User: A loop cysteine sits beside a glutamate-rich helix at this site on a bacterial type IV restriction endonuclease Mrr domain-containing protein.

The target is: MEERSVLHPNQFQVNEAWIAFKLNDRPIRTEQDGDFDFIALMDTASCFILSSASVPAHGAEPTEMESRRLLQQGQERKKQLPKTLLVPSGQPAQFLAAAARRKGIEVVCVEENQLLIFIGEAREGFRERFGSGDAR

The starting nanobody is: ELQLVESGGGLVQAGGSLTVSCAASGFTFGASRMGWSRQAPGKERELVAAIRADGSTKYADTVKGRFTISRDNAKNTLYLQMNSLKPEDTAMYYCAKGDHFRPDGWAYWGQGTQVTVSG

A model of the two together, with the target as the first chain:
């Protein structure tokens, strides 16, 4: 396959497409409540994180209720829903995809490496805020 | 701590040129989306130019062809070269760092640098 080009925010208009992705690159560890991940919903053009949900680490996905809340919060922030929701391959998102389809959103699964610009920038910003006390 | 310090503003005649700079510290500059916004008295702040870590750029229609954004990652410095300046370009110019938790996608940490175009 020759078409493996990286997608770029400049290719999108605001609210044309949103991305659902894991915001943290390593699980957020807790002492007593288990580890978790953040799933973020982001507008591709503005790179604004519209909403997020915490889920148990190790492959959990947002529940049906959390998925509806993610989309509702995004809609409230942007006053509309996108035409397309992009989901990276290997990220379970069955409830979010179903909720999006019920709202008329086209769900498109893409290779994670096509989203490197979006995900890389967002994860770096998250590490700056979350991990600022821990040298690596 | 995160810091953005703008400099290089001043008074310039219409048709002239000026470069403003932004010194950055407290974050990984080379991995960050950076930009320039401006605000004239009585007007809303507007983004005039942006540059991503991969070097790709974006410009407001009002400045295209006249302004050039660039970055020097070794010096943690962002630049805006402004050519063919017009009185309408008079504004306080602010350095912006990408911020995924702001609705417009930008955070501002500095006091800005004033550019005044006479004529």
């Amino acid at each position: 396959m020759e078409e493996r080009s990286v997608l770029h925010p400049n290719q999108f208009q605001v609210n044309e497409a949103w991305i659902a992705f894991k915001l943290n690159d390593r699980p957020i560890r807790t002492e007593q409540d288990g580890d978790f991940d953040f799933i973020a919903l982001m507008d591709t053009a503005s790179c604004f994180i519209l909403s997020s949900a915490s889920v148990p680490a190790h492959g959990a996905e947002p529940t049906e209720m959390e998925s509806r809340r993610l989309l509702q919060q995004g809609q409230e922030r942007k006053k509309q829903l996108p035409k397309t929701l992009l989901v990276p391959s290997g990220q379970p998102a069955q409830f979010l995809a179903a909720a999006a389809r019920r709202k008329g959103i086209e769900v498109v699964c893409v290779e994670e490496n096509q989203l490197l610009i979006f995900i890389g920038e967002a994860r770096e910003g998250f590490r700056e805020r979350f991990g600022s006390g821990d040298a690596r | 701590e995160l810091q953005l310090v703008e400099s290089g503003g001043g008074l310039v005649q219409a048709g002239g040129s000026l470069t403003v700079s932004c010194a950055a510290s407290g974050f990984t500059f080379g991995a960050s989306r950076m930009g320039w916004s401006r605000q004239a008295p009585g007007k809303e702040r507007e983004l005039v130019a942006a540059i991503r870590a991969d070097g790709s750029t974006k410009y407001a229609d009002t400045v295209k062809g006249r302004f050039t954004i660039s970055r020097d990652n070794a010096k943690n410095t962002l630049y805006l070269q402004m050519n063919s300046l017009k009185p309408e370009d008079t504004a306080m110019y602010y350095c912006a760092k990408g911020d995924h938790f702001r609705p417009d996608g930008w955070a501002y940490w500095g006091q800005g640098t004033q550019v005044t175009v006479s004529g």

How should I read comparisons between its variants?

Model: All structures and binding effects here are predicted by computation, with none measured in a laboratory. Each variant makes one change to the working design, the best binder so far, and is compared with it. Numbering is sequential along each chain and follows no antibody scheme.

User: What is the net effect of T28->S on binding?

Model: No net effect is predicted, so T28 stays. In the binder's CDR1 loop, threonine hydrogen-bonds to target E124, whereas serine only grazes E124 and E128. That bond seems to contribute little.

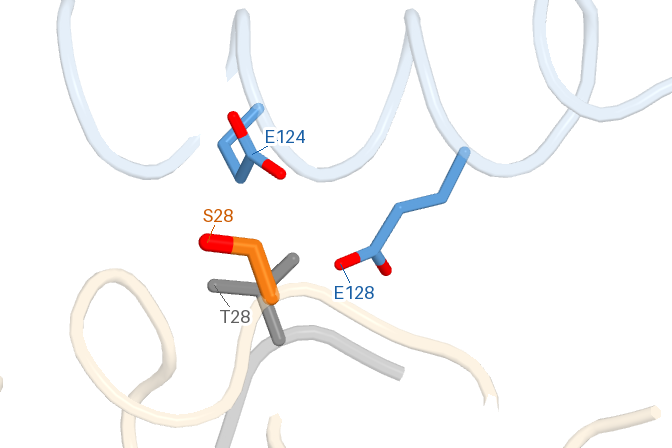
T28->S near target E124 and E128, with the old side chain gray, the new one orange and target residues blue. These views use one predicted model apiece and draw its polar contacts as dashes; only those that persist from model to model count as bonds in the text.

User: Is binding enhanced by F27->H?

Model: No, predicted binding is diminished. F27 in CDR1 only brushes target E128, and the histidine variant cannot be placed reliably. So faint a contact does not explain the loss, though phenylalanine may support the loop's shape.

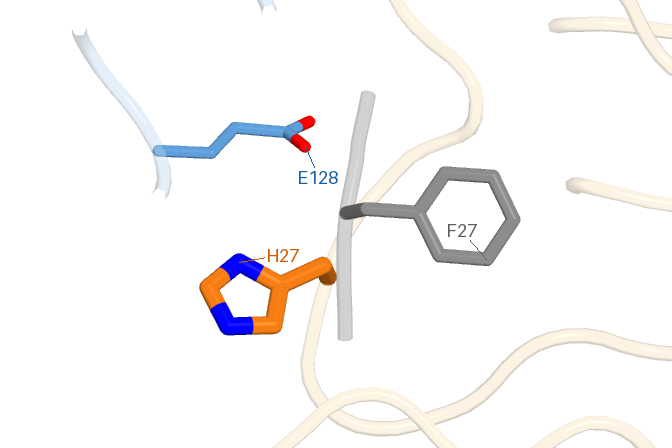
F27->H beside target E128.

User: What happens when the binder carries K97->E?

Model: Binding is expected to deteriorate. K97 in CDR3 forms a salt bridge with target E128. The variant has no dependable bound structure, but reversing the charge probably turns attraction into repulsion.

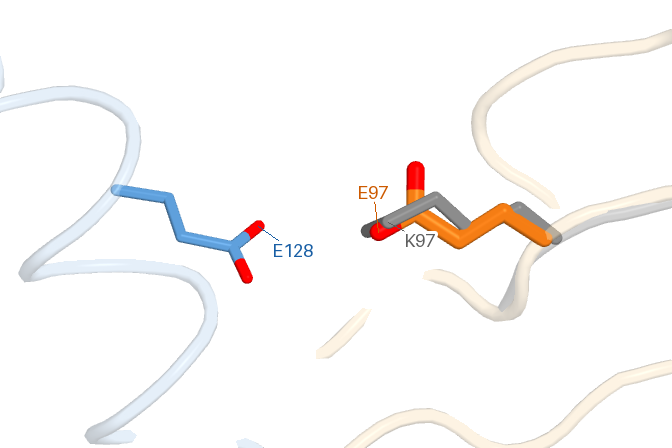
K97->E overlaid on the earlier pose, with target E128.

User: Does the H100->P variant gain or lose affinity?

Model: It loses predicted affinity. H100 in CDR3 nestles against target C47, I49, E121 and A122, and its backbone hydrogen-bonds to that of I49. The variant's placement is uncertain, but proline lacks both the imidazole ring and a backbone NH, so it could disrupt packing and pairing alike.

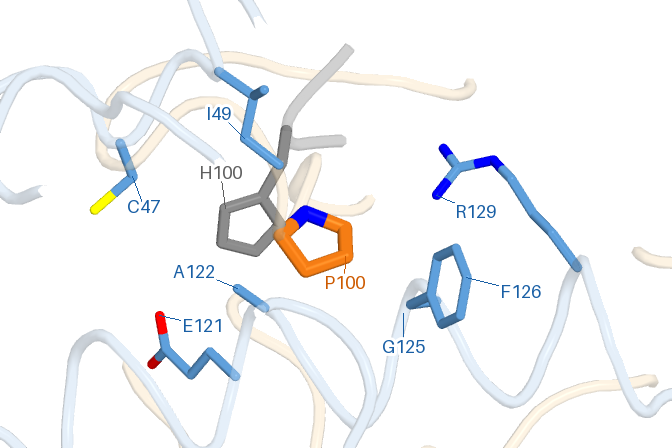
H100->P overlaid on the earlier pose, with target C47, I49, E121 and A122.

User: Would D54->T count as an affinity-maturing change?

Model: No, it erodes computed affinity. D54 in CDR2 lies at the fringe of target H8 and I117, and no clear binding arrangement emerges with threonine. The contacts leave this loss unexplained.

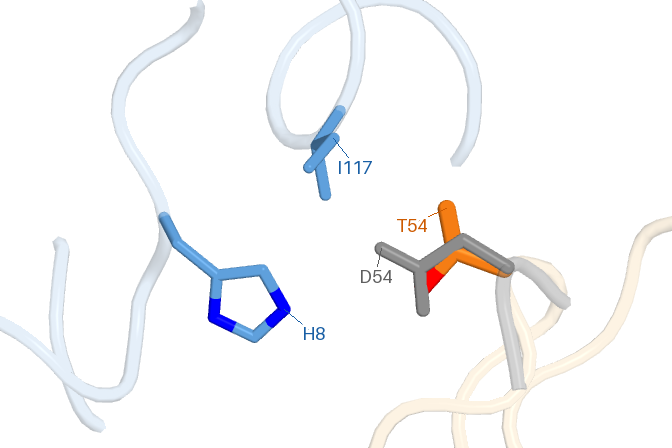
D54->T overlaid on the earlier pose, with target H8 and I117.

User: With F101->D, is binding tightened or loosened?

Model: Loosened, going by the prediction. F101 in CDR3 rests against target I49 and R129. The variant has no trustworthy pose, but a short, charged aspartate is presumably a poor substitute for a ring covering nonpolar surface, even with an arginine nearby.

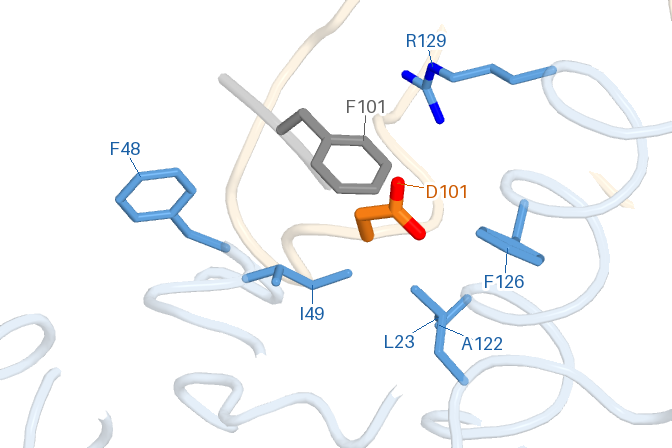
F101->D overlaid on the earlier pose, with target I49, F126 and R129.

User: What is the net effect of D99->N?

Model: A net loss in predicted binding, leaving the start as the working design. D99 in CDR3 makes a salt bridge with target R129, while the variant's contacts are uncertain. Asparagine is similar in size but neutral, which suggests that the charge matters here.

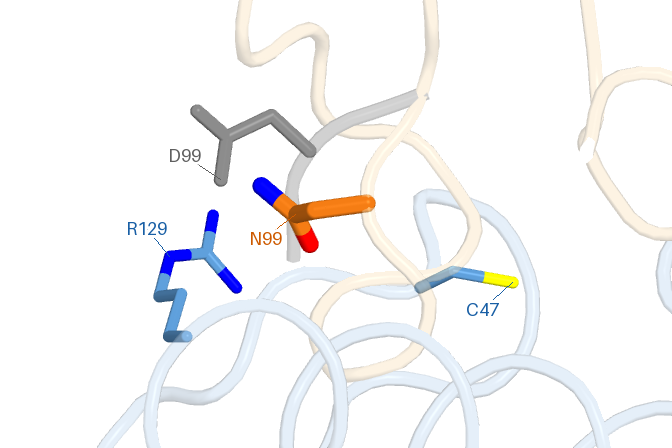
D99->N overlaid on the earlier pose, with target C47 and R129.

User: Does F101->W enhance binding?

Model: Yes, predicted binding is greatly enhanced, and W101 joins the working design. Tryptophan keeps phenylalanine's contacts with target I49 and R129 and adds G125, F126 and F130. Its larger ring system probably fills the space between the target's loop and helix more completely.

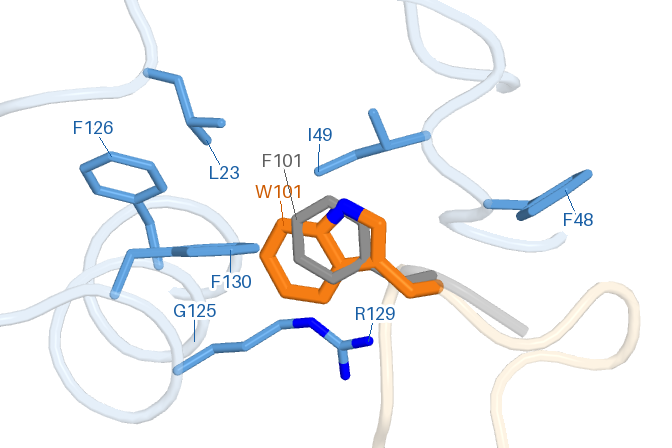
F101->W among target I49, G125, F126, R129 and F130.

User: What happens to binding with S56->N?

Model: It is expected to deteriorate sharply. S56 in CDR2 hydrogen-bonds to target H8, and the variant finds no convincing position on the target. Asparagine can also form hydrogen bonds, but may be too large or wrongly shaped for this one.

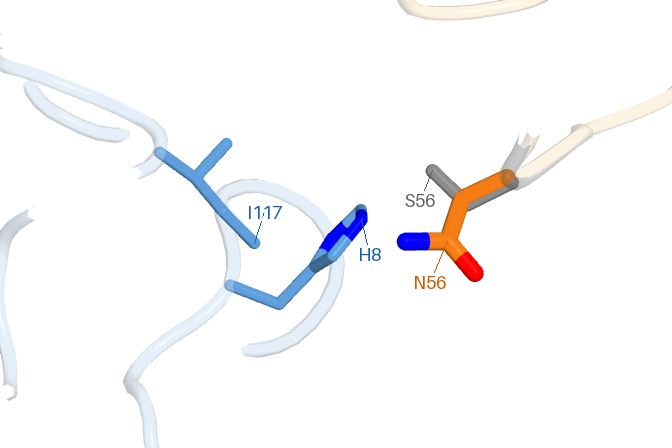
S56->N overlaid on the earlier pose, with target H8 and I117.

User: Tell me whether R52->Y gains or loses affinity.

Model: It gains predicted affinity, and Y52 is carried forward. R52 in CDR2 touches target P9 and forms a salt bridge with E121. Tyrosine gives up that bridge and lies against target H8 and P9, while binder R33 picks up a salt bridge, a backbone hydrogen bond and packing with target E121. The gain may reflect both the ring's fit and this handover between arginines.

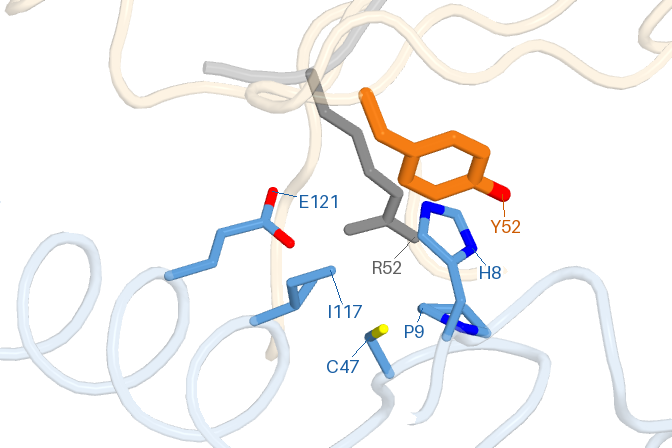
R52->Y with target H8, P9 and E121.

User: Would P103->W mature affinity?

Model: No, modelled affinity erodes. Proline and tryptophan at this CDR3 position both lean on target F48, so the added bulk finds no new partner. The contacts give no clear cause, although proline's rigidity may help the loop.

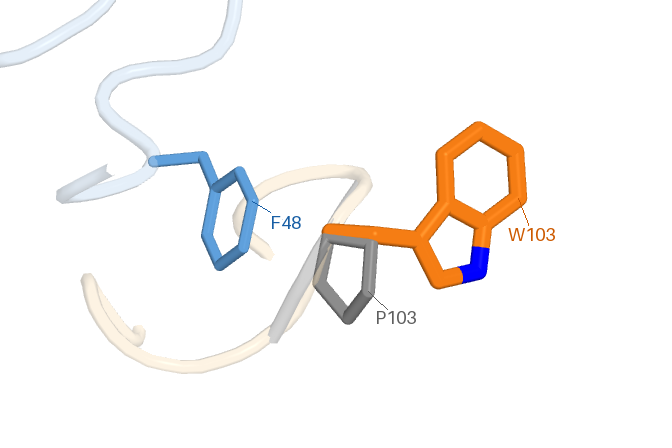
P103->W beside target F48.

User: Does H100->K tighten or loosen binding?

Model: It loosens predicted binding considerably. Histidine's fit against target C47, I49, E121 and A122 gives way to an unresolved pose. A positive charge near E121 seems insufficient, and with proline also losing, this spot appears to prefer histidine's flat, polar ring.

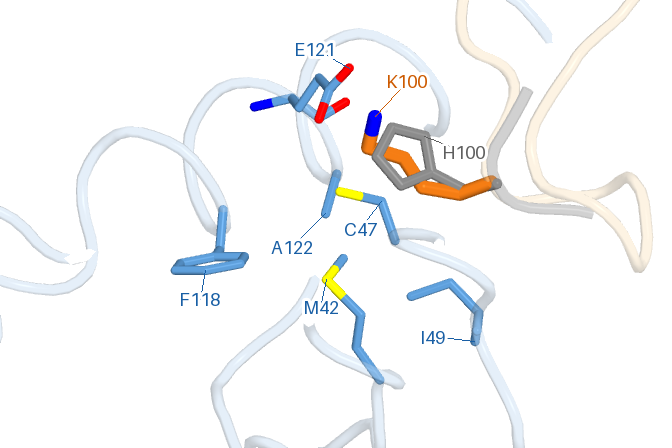
H100->K among target C47, I49, E121 and A122.

User: What is the net effect of S32->R?

Model: A net gain in computed binding, so R32 enters the working design. Serine in CDR1 scarcely reaches target E121 and E128. Arginine forms salt bridges with both and lies along E121 and E124, its length and charge apparently suiting this acidic helix face.

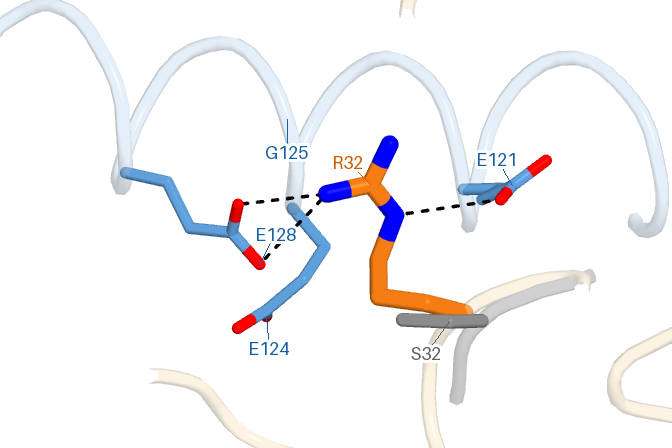
S32->R with target E121, E124 and E128.

User: Is binding enhanced by R102->F?

Model: No, it is predicted to diminish. Either side chain at this CDR3 position makes only glancing contact with target F48, so direct contacts do not account for the difference.

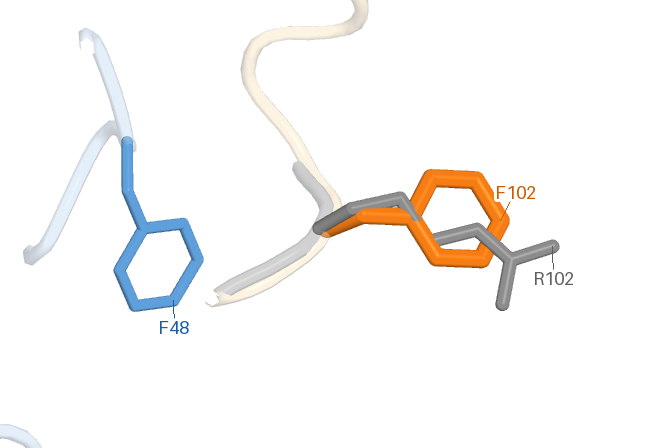
R102->F near target F48.

User: What happens when the binder carries R33->Y?

Model: Modelled binding deteriorates steeply. Tyrosine preserves this CDR1 position's packing against target C47 and E121, but loses the salt bridge and backbone hydrogen bond to E121, plus a hydrogen bond to the target's S46 backbone. Binder R32 and A53 gain hydrogen bonds to E121, though R32 stops packing against it. The new bonds apparently cannot replace the arginine's network.

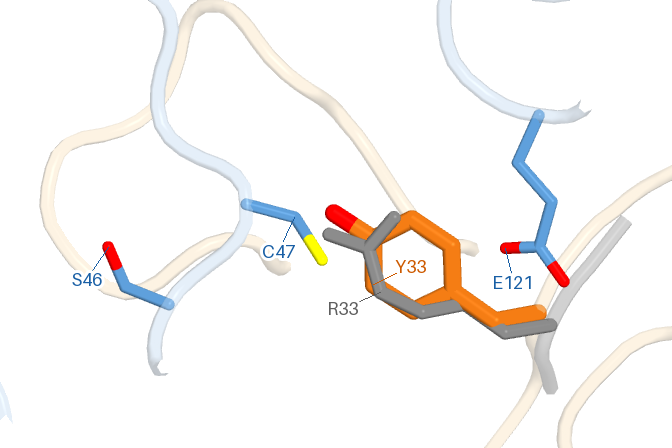
R33->Y with target S46, C47 and E121.

User: Does K97->N gain or lose affinity?

Model: It loses a great deal of predicted affinity. Asparagine makes no lasting target contact in place of lysine's bridge to E128. Binder T28 also loses its hydrogen bond to target E124, and binder R32 its bridge and packing with target E121. Together with K97->E, this suggests a need for a long, positive side chain.

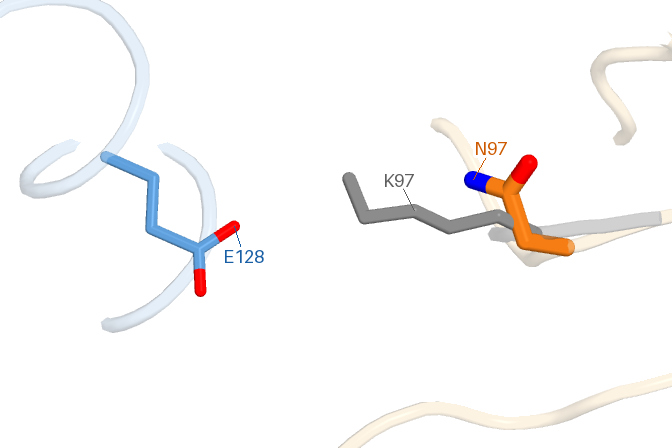
K97->N near target E128.

User: Would R33->V be an affinity-maturing change?

Model: No, it severely erodes computed affinity. Valine keeps the backbone hydrogen bond and packing with target E121, but loses the salt bridge and the contacts with target S46 and C47. Elsewhere in the binder, Y52 gains packing, H100 trades packing for hydrogen bonds, and T28 and S56 lose contacts. As with tyrosine, the missing guanidinium group is the likely cost.

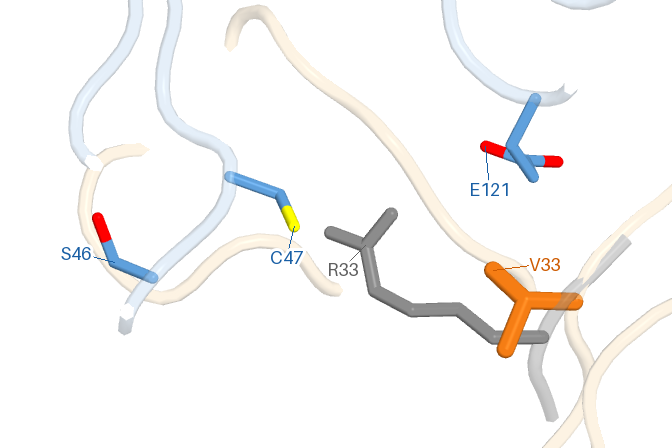
R33->V with target S46, C47 and E121.

User: With W101->S, is binding tightened or loosened?

Model: Greatly loosened, according to the prediction. Tryptophan's broad contact with target I49, G125, F126, R129 and F130 shrinks to a light touch on F48. Binder T28 and H100 gain contacts, while R32 loses some, including its bridge to target E121. Serine, aspartate and phenylalanine all trail tryptophan, pointing to a preference for a large aromatic surface.

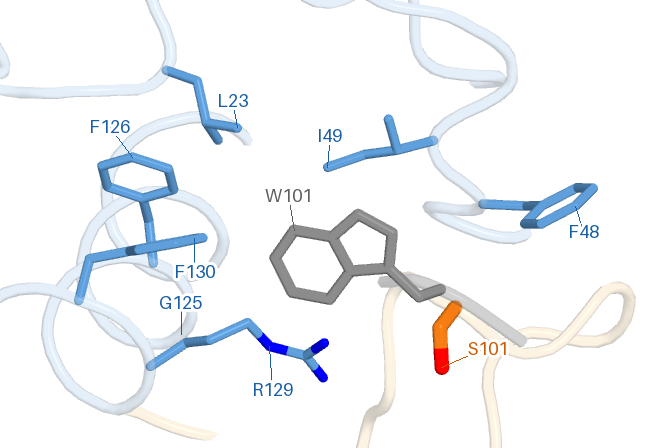
W101->S among target F48, I49, F126, R129 and F130.

User: Which design is best overall?

Model: The one carrying S32->R/R52->Y/F101->W. It is predicted to bind far better than the start, and its interface is modelled with confidence.

Its sequence is: ELQLVESGGGLVQAGGSLTVSCAASGFTFGARRMGWSRQAPGKERELVAAIYADGSTKYADTVKGRFTISRDNAKNTLYLQMNSLKPEDTAMYYCAKGDHWRPDGWAYWGQGTQVTVSG

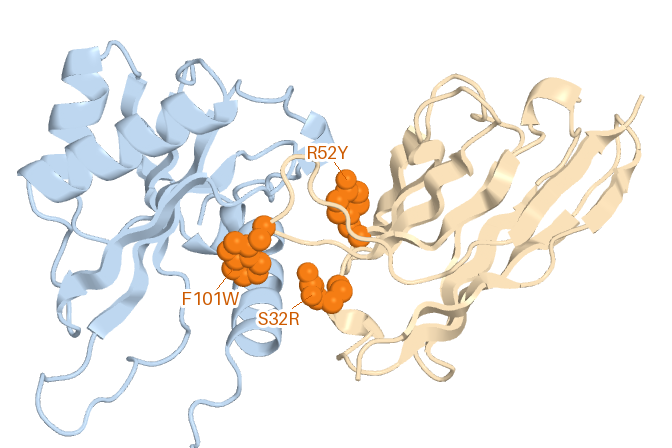
The whole final complex, with the target pale blue, the binder pale orange and side chains that differ from the start as orange spheres.

User: What does this target want from a binder?

Model: The predictions favor aromatic packing beside a cluster of positive charges. In the binder's CDR3, that means tryptophan at 101 spanning target I49 and the helix around F126, with histidine at 100 pairing its backbone with I49. Long, basic side chains at binder R32, R33 and K97 meet target E121 and E128. In CDR2, tyrosine at 52 covers target H8 and P9, and a small hydroxyl side chain at 56 bonds to H8.

They disfavor shrinking binder position 101, removing the charge at 33 or 97, and the replacements tried for H100 and S56. They also favor keeping binder F27, D54, D99, R102 and P103, although D99's starting salt bridge is not among the final contacts. Aromatic bulk alone is no recipe: at 33, 102 and 103, where it reaches no new partner, it lowers predicted binding.